Side-chain swaps in a minibinder against a DUF6896 protein

The target is the DUF6896 domain-containing protein from Sorangium cellulosum.

Target sequence: MTSVDALQILNQFASLQGHLVRKFLHLYDPKDRERFRDVPNGTLSVNGRTWSHQRHGAGVTFTDSNNTRVNAHVGMTEHPEGIDSGRILEYLESLDITTVSFDNRDYSATIHDINNLINDMTQRGLLRTVTTQGRFPHQMFKLTHVSNIQRDGGNIPVS

Starting minibinder: GLSPEQRENELEEFAEYGFIFSYIIRRIEKKAKAEGRTALTRAEVRALFREYADAFGLSDEDADDLLERFVYYVKNLAGDEVKALVDLNQ

Structure prediction before any mutation:
Amino acid sequence: MTSVDALQILNQFASLQGHLVRKFLHLYDPKDRERFRDVPNGTLSVNGRTWSHQRHGAGVTFTDSNNTRVNAHVGMTEHPEGIDSGRILEYLESLDITTVSFDNRDYSATIHDINNLINDMTQRGLLRTVTTQGRFPHQMFKLTHVSNIQRDGGNIPVS
Amino acid sequence: GLSPEQRENELEEFAEYGFIFSYIIRRIEKKAKAEGRTALTRAEVRALFREYADAFGLSDEDADDLLERFVYYVKNLAGDEVKALVDLNQ
Repeated sequence: MTSVDALQILNQFASLQGHLVRKFLHLYDPKDRERFRDVPNGTLSVNGRTWSHQRHGAGVTFTDSNNTRVNAHVGMTEHPEGIDSGRILEYLESLDITTVSFDNRDYSATIHDINNLINDMTQRGLLRTVTTQGRFPHQMFKLTHVSNIQRDGGNIPVS
Repeated sequence: GLSPEQRENELEEFAEYGFIFSYIIRRIEKKAKAEGRTALTRAEVRALFREYADAFGLSDEDADDLLERFVYYVKNLAGDEVKALVDLNQ
């Protein structure tokens, strides 16, 4: 049985989200509210792939030609690689991944089981909590050992 | 309706809900598609907010407040593609 490795897929997701958010925010200054409000739909290139972007209020959806989706919030300027259970679930679903594995256990692509995965990885010191802002706080997490996860030359943004 | 300035100010108030609302909208789309439907009822969306609250340690009162903010957002701020996903008359 071949399962998608949770640590690998979460590292890929966090890196991709970070690149997409940074490139999107380079197009628009969040402090320029008129330009930010009127961001047109468009495209940008990350990791050799073209991603369309569509903004809905403070949210933005990035979609590639295979319907891989990354849903981000533009307030993530402080933590572009910060991940959460909902965003992870949406990413896995867009890839038709129904199961990931960590420490010889399988986790289903459901919100409760992804929360269990996050808790287990955090107990192992692989994730740490990141502060979010707002009345309804979101549990966001960062991978604690990015170099171990990315292995060598790391991800080089396509420029 | 809202003036352009009033609309922009209200959209900024809803910025903190962006993570939650985008998640809920995706859940609505998935459930509707799986059932061969185009929209969910208000009661079904309430259930999604209750599930969200349970998964993230929020109270039922928080879930109901999020629902009321979401309903306002759908009625007043959302684009037509989101409005089509929720049947507020049910």

All structures and binding effects here are computed rather than measured, and would need confirming by experiment.

R27K with E29D may render the binder far less potent at binding than the starting design, according to the prediction. On the binder's first helix, Arg27 originally forms a salt bridge with target Glu93, while Glu29 only grazes target Arg69. Both swaps keep the charge, yet the variant cannot be placed reliably on the target. Lysine may lack the reach and geometry of arginine's guanidinium group, though either swap could be responsible.

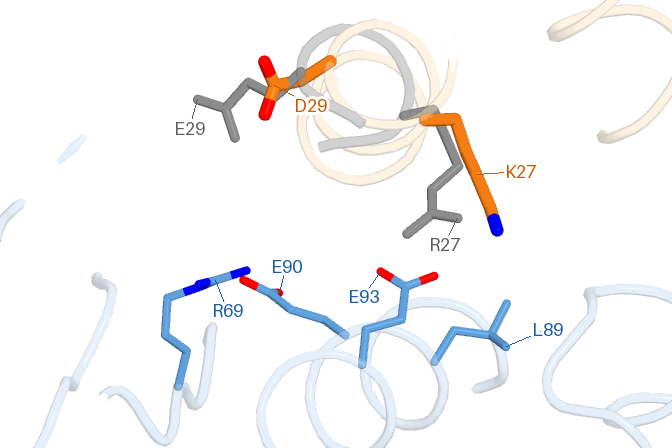
R27K and E29D near target Arg69, Glu90 and Glu93, with old side chains gray, new ones orange and target residues blue. Dashes in these pictures mark polar contacts in a single prediction; a bond that most other predictions lack is treated as absent in the text.

The binder bearing A55P is predicted to stick far worse than the starting design, still the current lead. Ala55, in the binder's second helix, rests against target Ile111 and His112 and hydrogen-bonds through its backbone to target Asn115. With proline, no convincing complex emerges, plausibly because the ring distorts the helix just where its backbone meets the target.

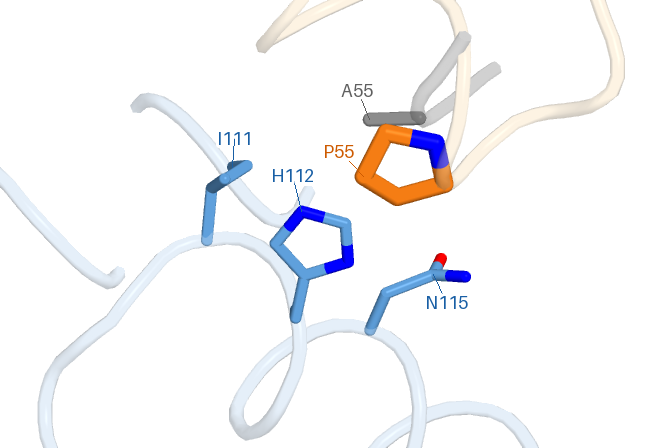
A55P beside target Ile111, His112 and Asn115.

With R27N and L66V, the binder's modelled hold loosens sharply, leaving its position uncertain. Asparagine cannot reproduce the salt bridge from Arg27 to target Glu93, and valine has less reach than Leu66, which lies against target Phe136 from the third helix. Either loss could matter.

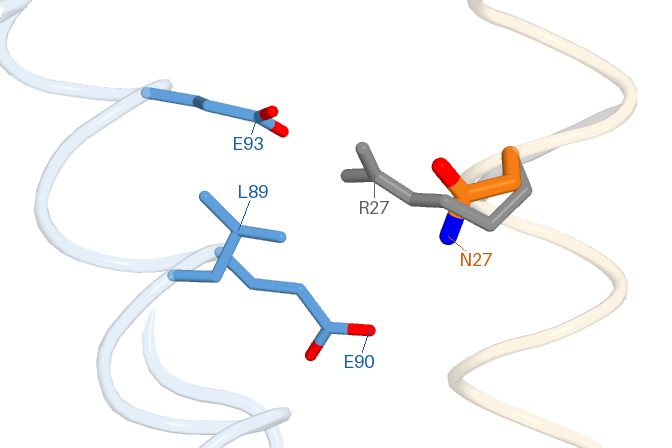
R27N laid onto the earlier design's pose, near target Leu89, Glu90 and Glu93.

The E81T swap spares predicted affinity, and without a gain it is not kept. Glu81, in the binder's fourth helix, merely brushes target Gln54 and His56, and threonine finds no lasting contact, so there seems little to lose. Elsewhere, binder Glu8 comes near the like charge of target Glu34.

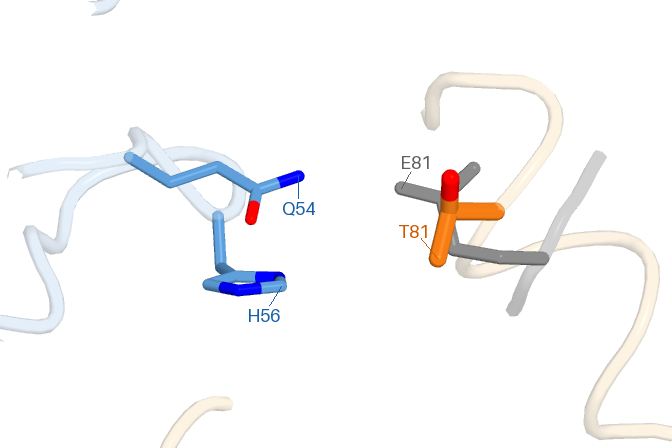
E81T near target Gln54 and His56.

E8D with E81Y makes computed binding little different, and the lead stands. In the first helix, Asp8 gives up the packing of Glu8 against target Arg37 but keeps the salt bridge, suggesting that the extra length is dispensable. Binder Tyr81, like the threonine before it, has no stable partner.

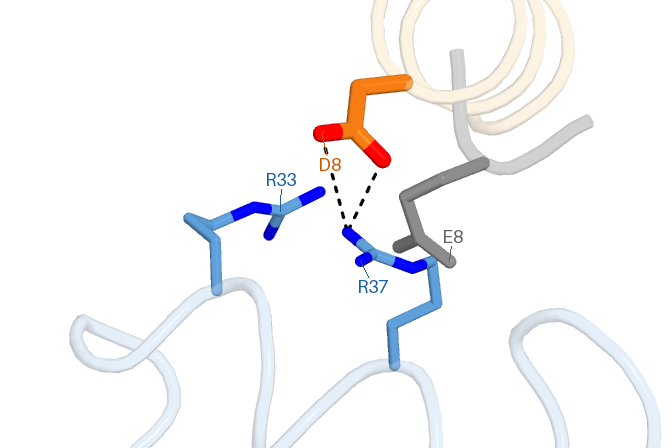
E8D near target Arg33 and Arg37.

E8I, R27K, D54N and F56M, applied together, yield a far looser binder in the prediction, with no dependable docking arrangement. In the lead, binder Glu8 and Arg27 pair with target Arg37 and Glu93, Asp54 hydrogen-bonds to target His112, and Phe56 sits on target Ser85 and Ile111. Removing acidic groups while reshaping the other side chains may disturb too much at once, and no swap can be singled out.

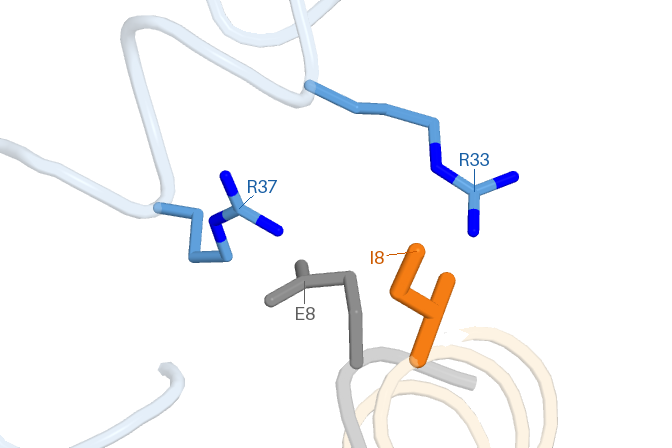
E8I laid onto the earlier design's pose, near target Arg33 and Arg37.

F56L may leave the binder about as potent as the current lead in computed binding. Leucine trades the ring's contacts with target Ser85 and Ile111 for one with Asn115, and binder Lys30 stops packing against target Glu93. An aromatic ring thus appears optional at this second-helix position, but the swap is not adopted.

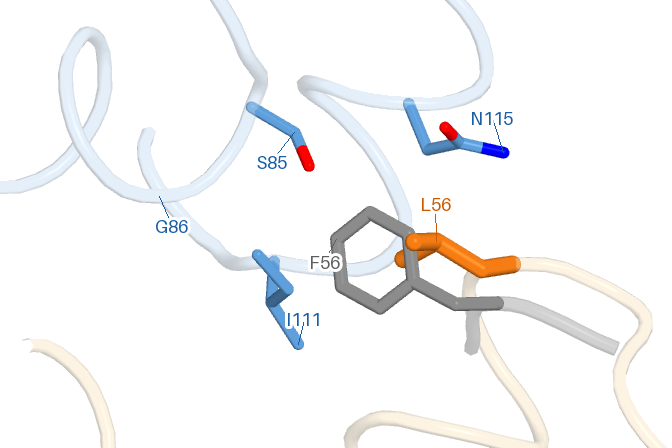
F56L among target Ser85, Gly86, Ile111 and Asn115.

The binder bearing V82D is expected to stick better than the current lead. Val82, in the fourth helix, makes no persistent contact, whereas aspartate both touches target His56 and hydrogen-bonds to it. A carboxylate can accept a hydrogen bond from the imidazole, as valine cannot, which probably explains the gain. This variant becomes the lead.

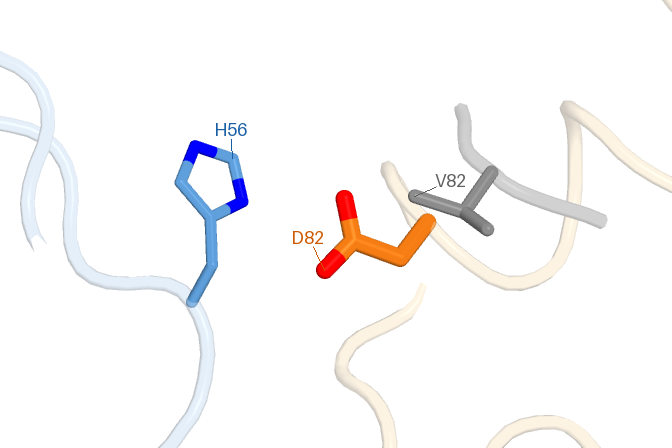
V82D beside target His56.

With Y23D and L66N, the predicted hold loosens greatly and no clear binding mode remains. In the lead, binder Tyr23 covers target Gly86, and binder Leu66 meets target Phe136. Small polar groups are likely poor substitutes against an exposed glycine backbone and an aromatic ring, although the two effects cannot be separated.

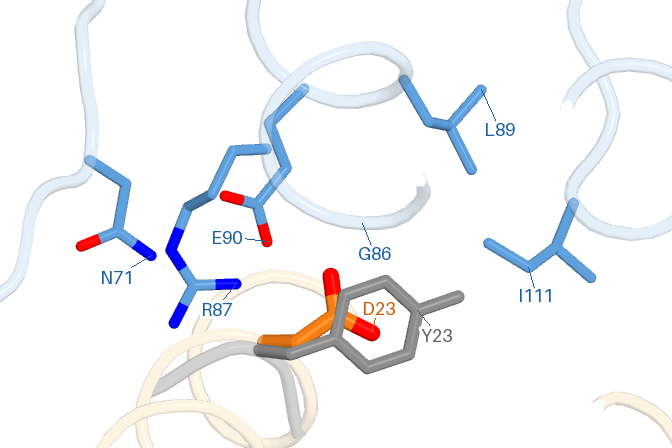
Y23D laid onto the earlier design's pose, near target Gly86, Leu89, Glu90 and Ile111.

The combination of G18E, F19P, Y23F and F56M boosts predicted affinity, and all four swaps join V82D in the lead. Binder Glu18 leans on target Ala58, replacing the glycine's backbone hydrogen bond to target His73. Pro19 keeps the phenylalanine's packing with target His73 and His138 and its backbone bond to target Arg87, but loses the backbone bond to His73 and the contacts with target Met76, Thr132 and Met140. Proline has no amide hydrogen to donate, but its carbonyl can still accept a hydrogen bond.

Binder Phe23, lacking the hydroxyl, now meets target Leu89 and Ile111 as well as Gly86. Met56 stays on target Ile111 and Asn115 but leaves Ser85. Elsewhere, binder Glu16 stops packing against target Arg135, and binder Arg26 loses a hydrogen bond to target His56. Better nonpolar burial around Phe23 might outweigh these losses, but no variant isolates it.

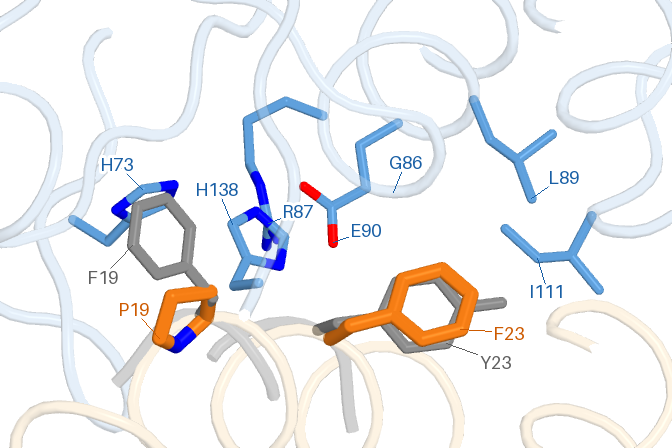
F19P and Y23F among target His73, Gly86, Arg87, Leu89, Ile111 and His138.

A15K with D62N makes modelled binding stronger, and both swaps are carried forward. Ala15 in the first helix hardly reaches target Val74, while lysine, with its long aliphatic stem, settles against it. In the third helix, Asn62 lies on target Phe136 as the aspartate does. The benefit could come from the added packing, from removing a charge beside an aromatic ring, or from both.

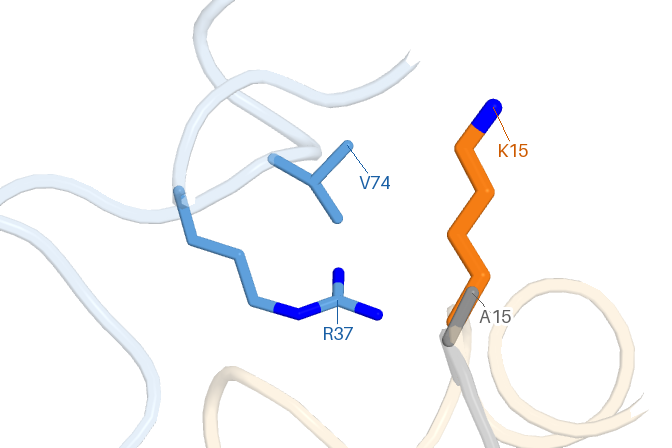
A15K near target Arg37 and Val74.

E16Q and D65Q yield a binder predicted to be roughly equivalent to the current lead, and are not kept. Binder Gln16 preserves the contact with target Gly134 and the hydrogen bond to the backbone of target Arg135, neither of which requires a charge. Gln65 loses the salt bridge to that arginine and only skims target Phe136, while binder Glu29 gains packing against target His56. The bridge appears expendable, or its loss is offset.

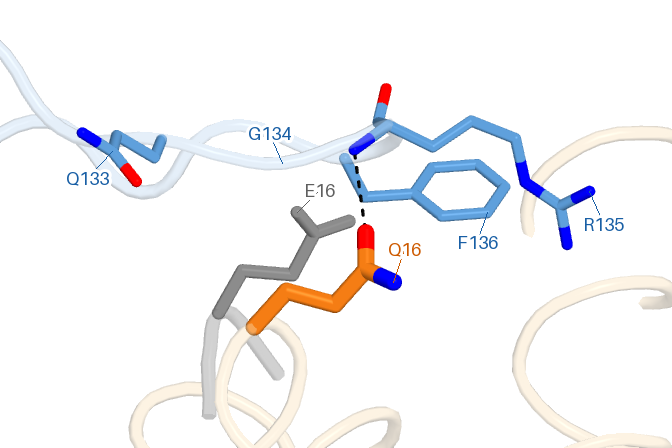
E16Q beside target Gln133, Gly134, Arg135 and Phe136.

Y52R, N62E, R69D and E81I together may render the binder far less potent than the lead in computed binding. Locally the changes look attractive. Binder Tyr52 just grazes target Pro137 and His138, whereas arginine hydrogen-bonds to target Ser85 and contacts Ile111. Binder Asp69 turns a like-charge approach to target Arg135 into a salt bridge, Glu62 stays on target Phe136, and Ile81 gives up a faint contact with target Arg55. However, the whole binder shifts, parting its Leu11 from target Arg37 and breaking the Pro19 backbone bond to target Arg87. That displacement probably costs more than the new contacts return.

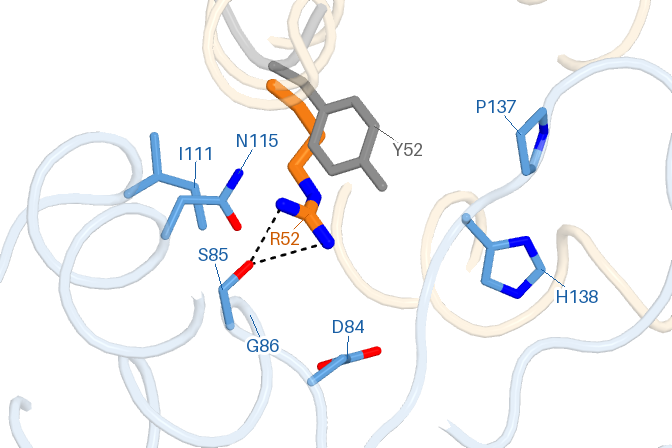
Y52R near target Ser85, Ile111, Pro137 and His138.

The binder bearing F23Y and R27Q is predicted to stick much worse than the current lead. Tyr23 remains on target Gly86 and Ile111 but loses Leu89, and neutral Gln27 gives up the salt bridge to target Glu93 without finding another partner. Along the same helix, binder Pro19 and Ser22 lose their hydrogen bonds to target Arg87, and Pro19 leaves target His73. Either swap may unseat this helix.

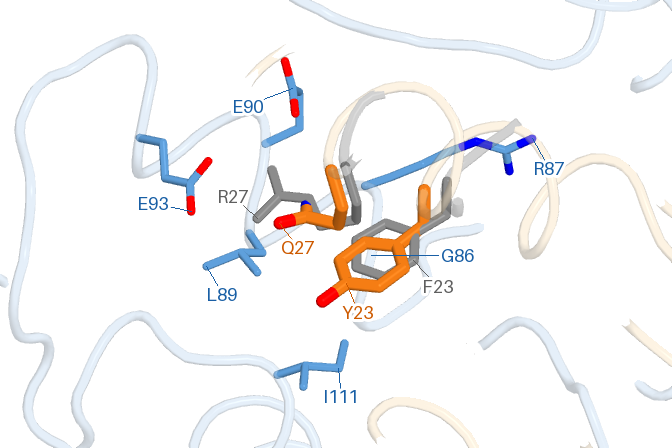
F23Y and R27Q near target Gly86, Arg87, Leu89, Glu93 and Ile111.

With E16I and P19N, the computed hold loosens markedly. Ile16 cannot make the glutamate's side-chain hydrogen bond to the backbone of target Arg135, and scarcely reaches target Gln133 and Gly134. Asn19 keeps the proline's contacts and adds hydrogen bonds to target Asp84, Arg87 and His138. Farther off, binder Arg26 and Glu29 lose their contacts with target His56, and binder Glu8 moves away from target Glu34. These mixed changes do not readily explain so large a drop, though stripping water from the asparagine may cancel the value of its new bonds.

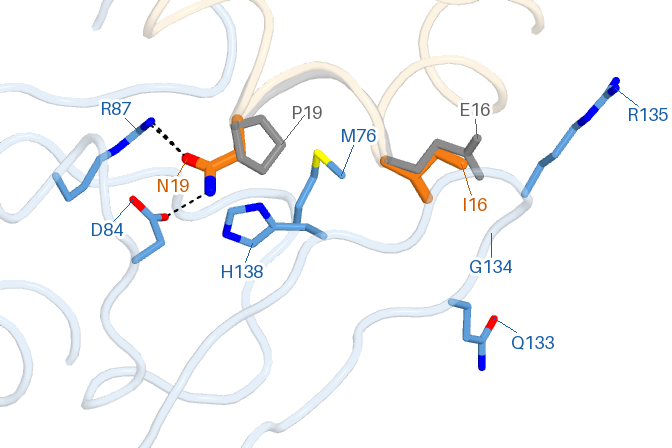
P19N and E16I near target Asp84, Arg87, Gly134, Arg135 and His138.

The best design overall carries A15K, G18E, F19P, Y23F, F56M, D62N and V82D. It is predicted to bind far better than the start, with a confidently modelled interface.

Final sequence: GLSPEQRENELEEFKEYEPIFSFIIRRIEKKAKAEGRTALTRAEVRALFREYADAMGLSDENADDLLERFVYYVKNLAGDEDKALVDLNQ

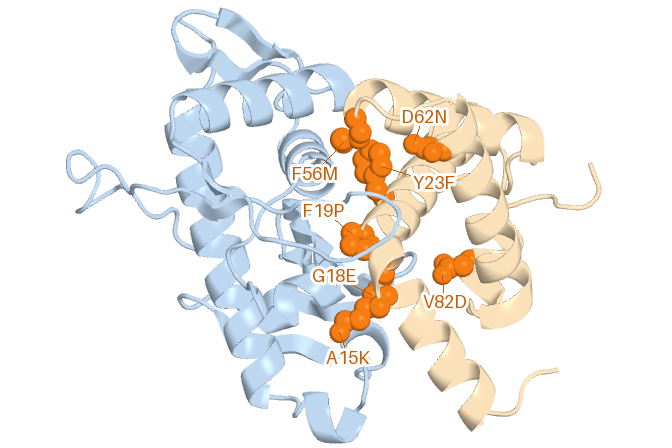
The final complex, with the target pale blue, the binder pale orange and side chains that differ from the start as orange spheres.

The predictions favor a binder whose first helix carries most of the interface. That means Pro19 against target His73 and His138, hydrogen bonds from its backbone and from binder Ser22 to target Arg87, and a nonpolar ring at position 23 over target Gly86, Leu89 and Ile111. Basic side chains at binder positions 26, 27 and 30 complement target Glu90 and Glu93. A long side chain at position 15 reaches target Val74, and glutamate or glutamine at 16 bonds to the backbone of target Arg135.

On the other helices, the favored design places Ala55 and a nonpolar residue 56 near target Ile111 and Asn115, with Leu66 and neutral Asn62 on target Phe136. Binder Asp82 improves predicted binding when introduced, although its contact with target His56 does not persist in the final model.

The predictions argue against proline at binder position 55. They also discourage replacing Arg27 or Leu66 and putting a charge at position 23, though those swaps come only alongside others. Extra hydrogen bonds and salt bridges appear a poor trade when the first helix loses its existing contacts.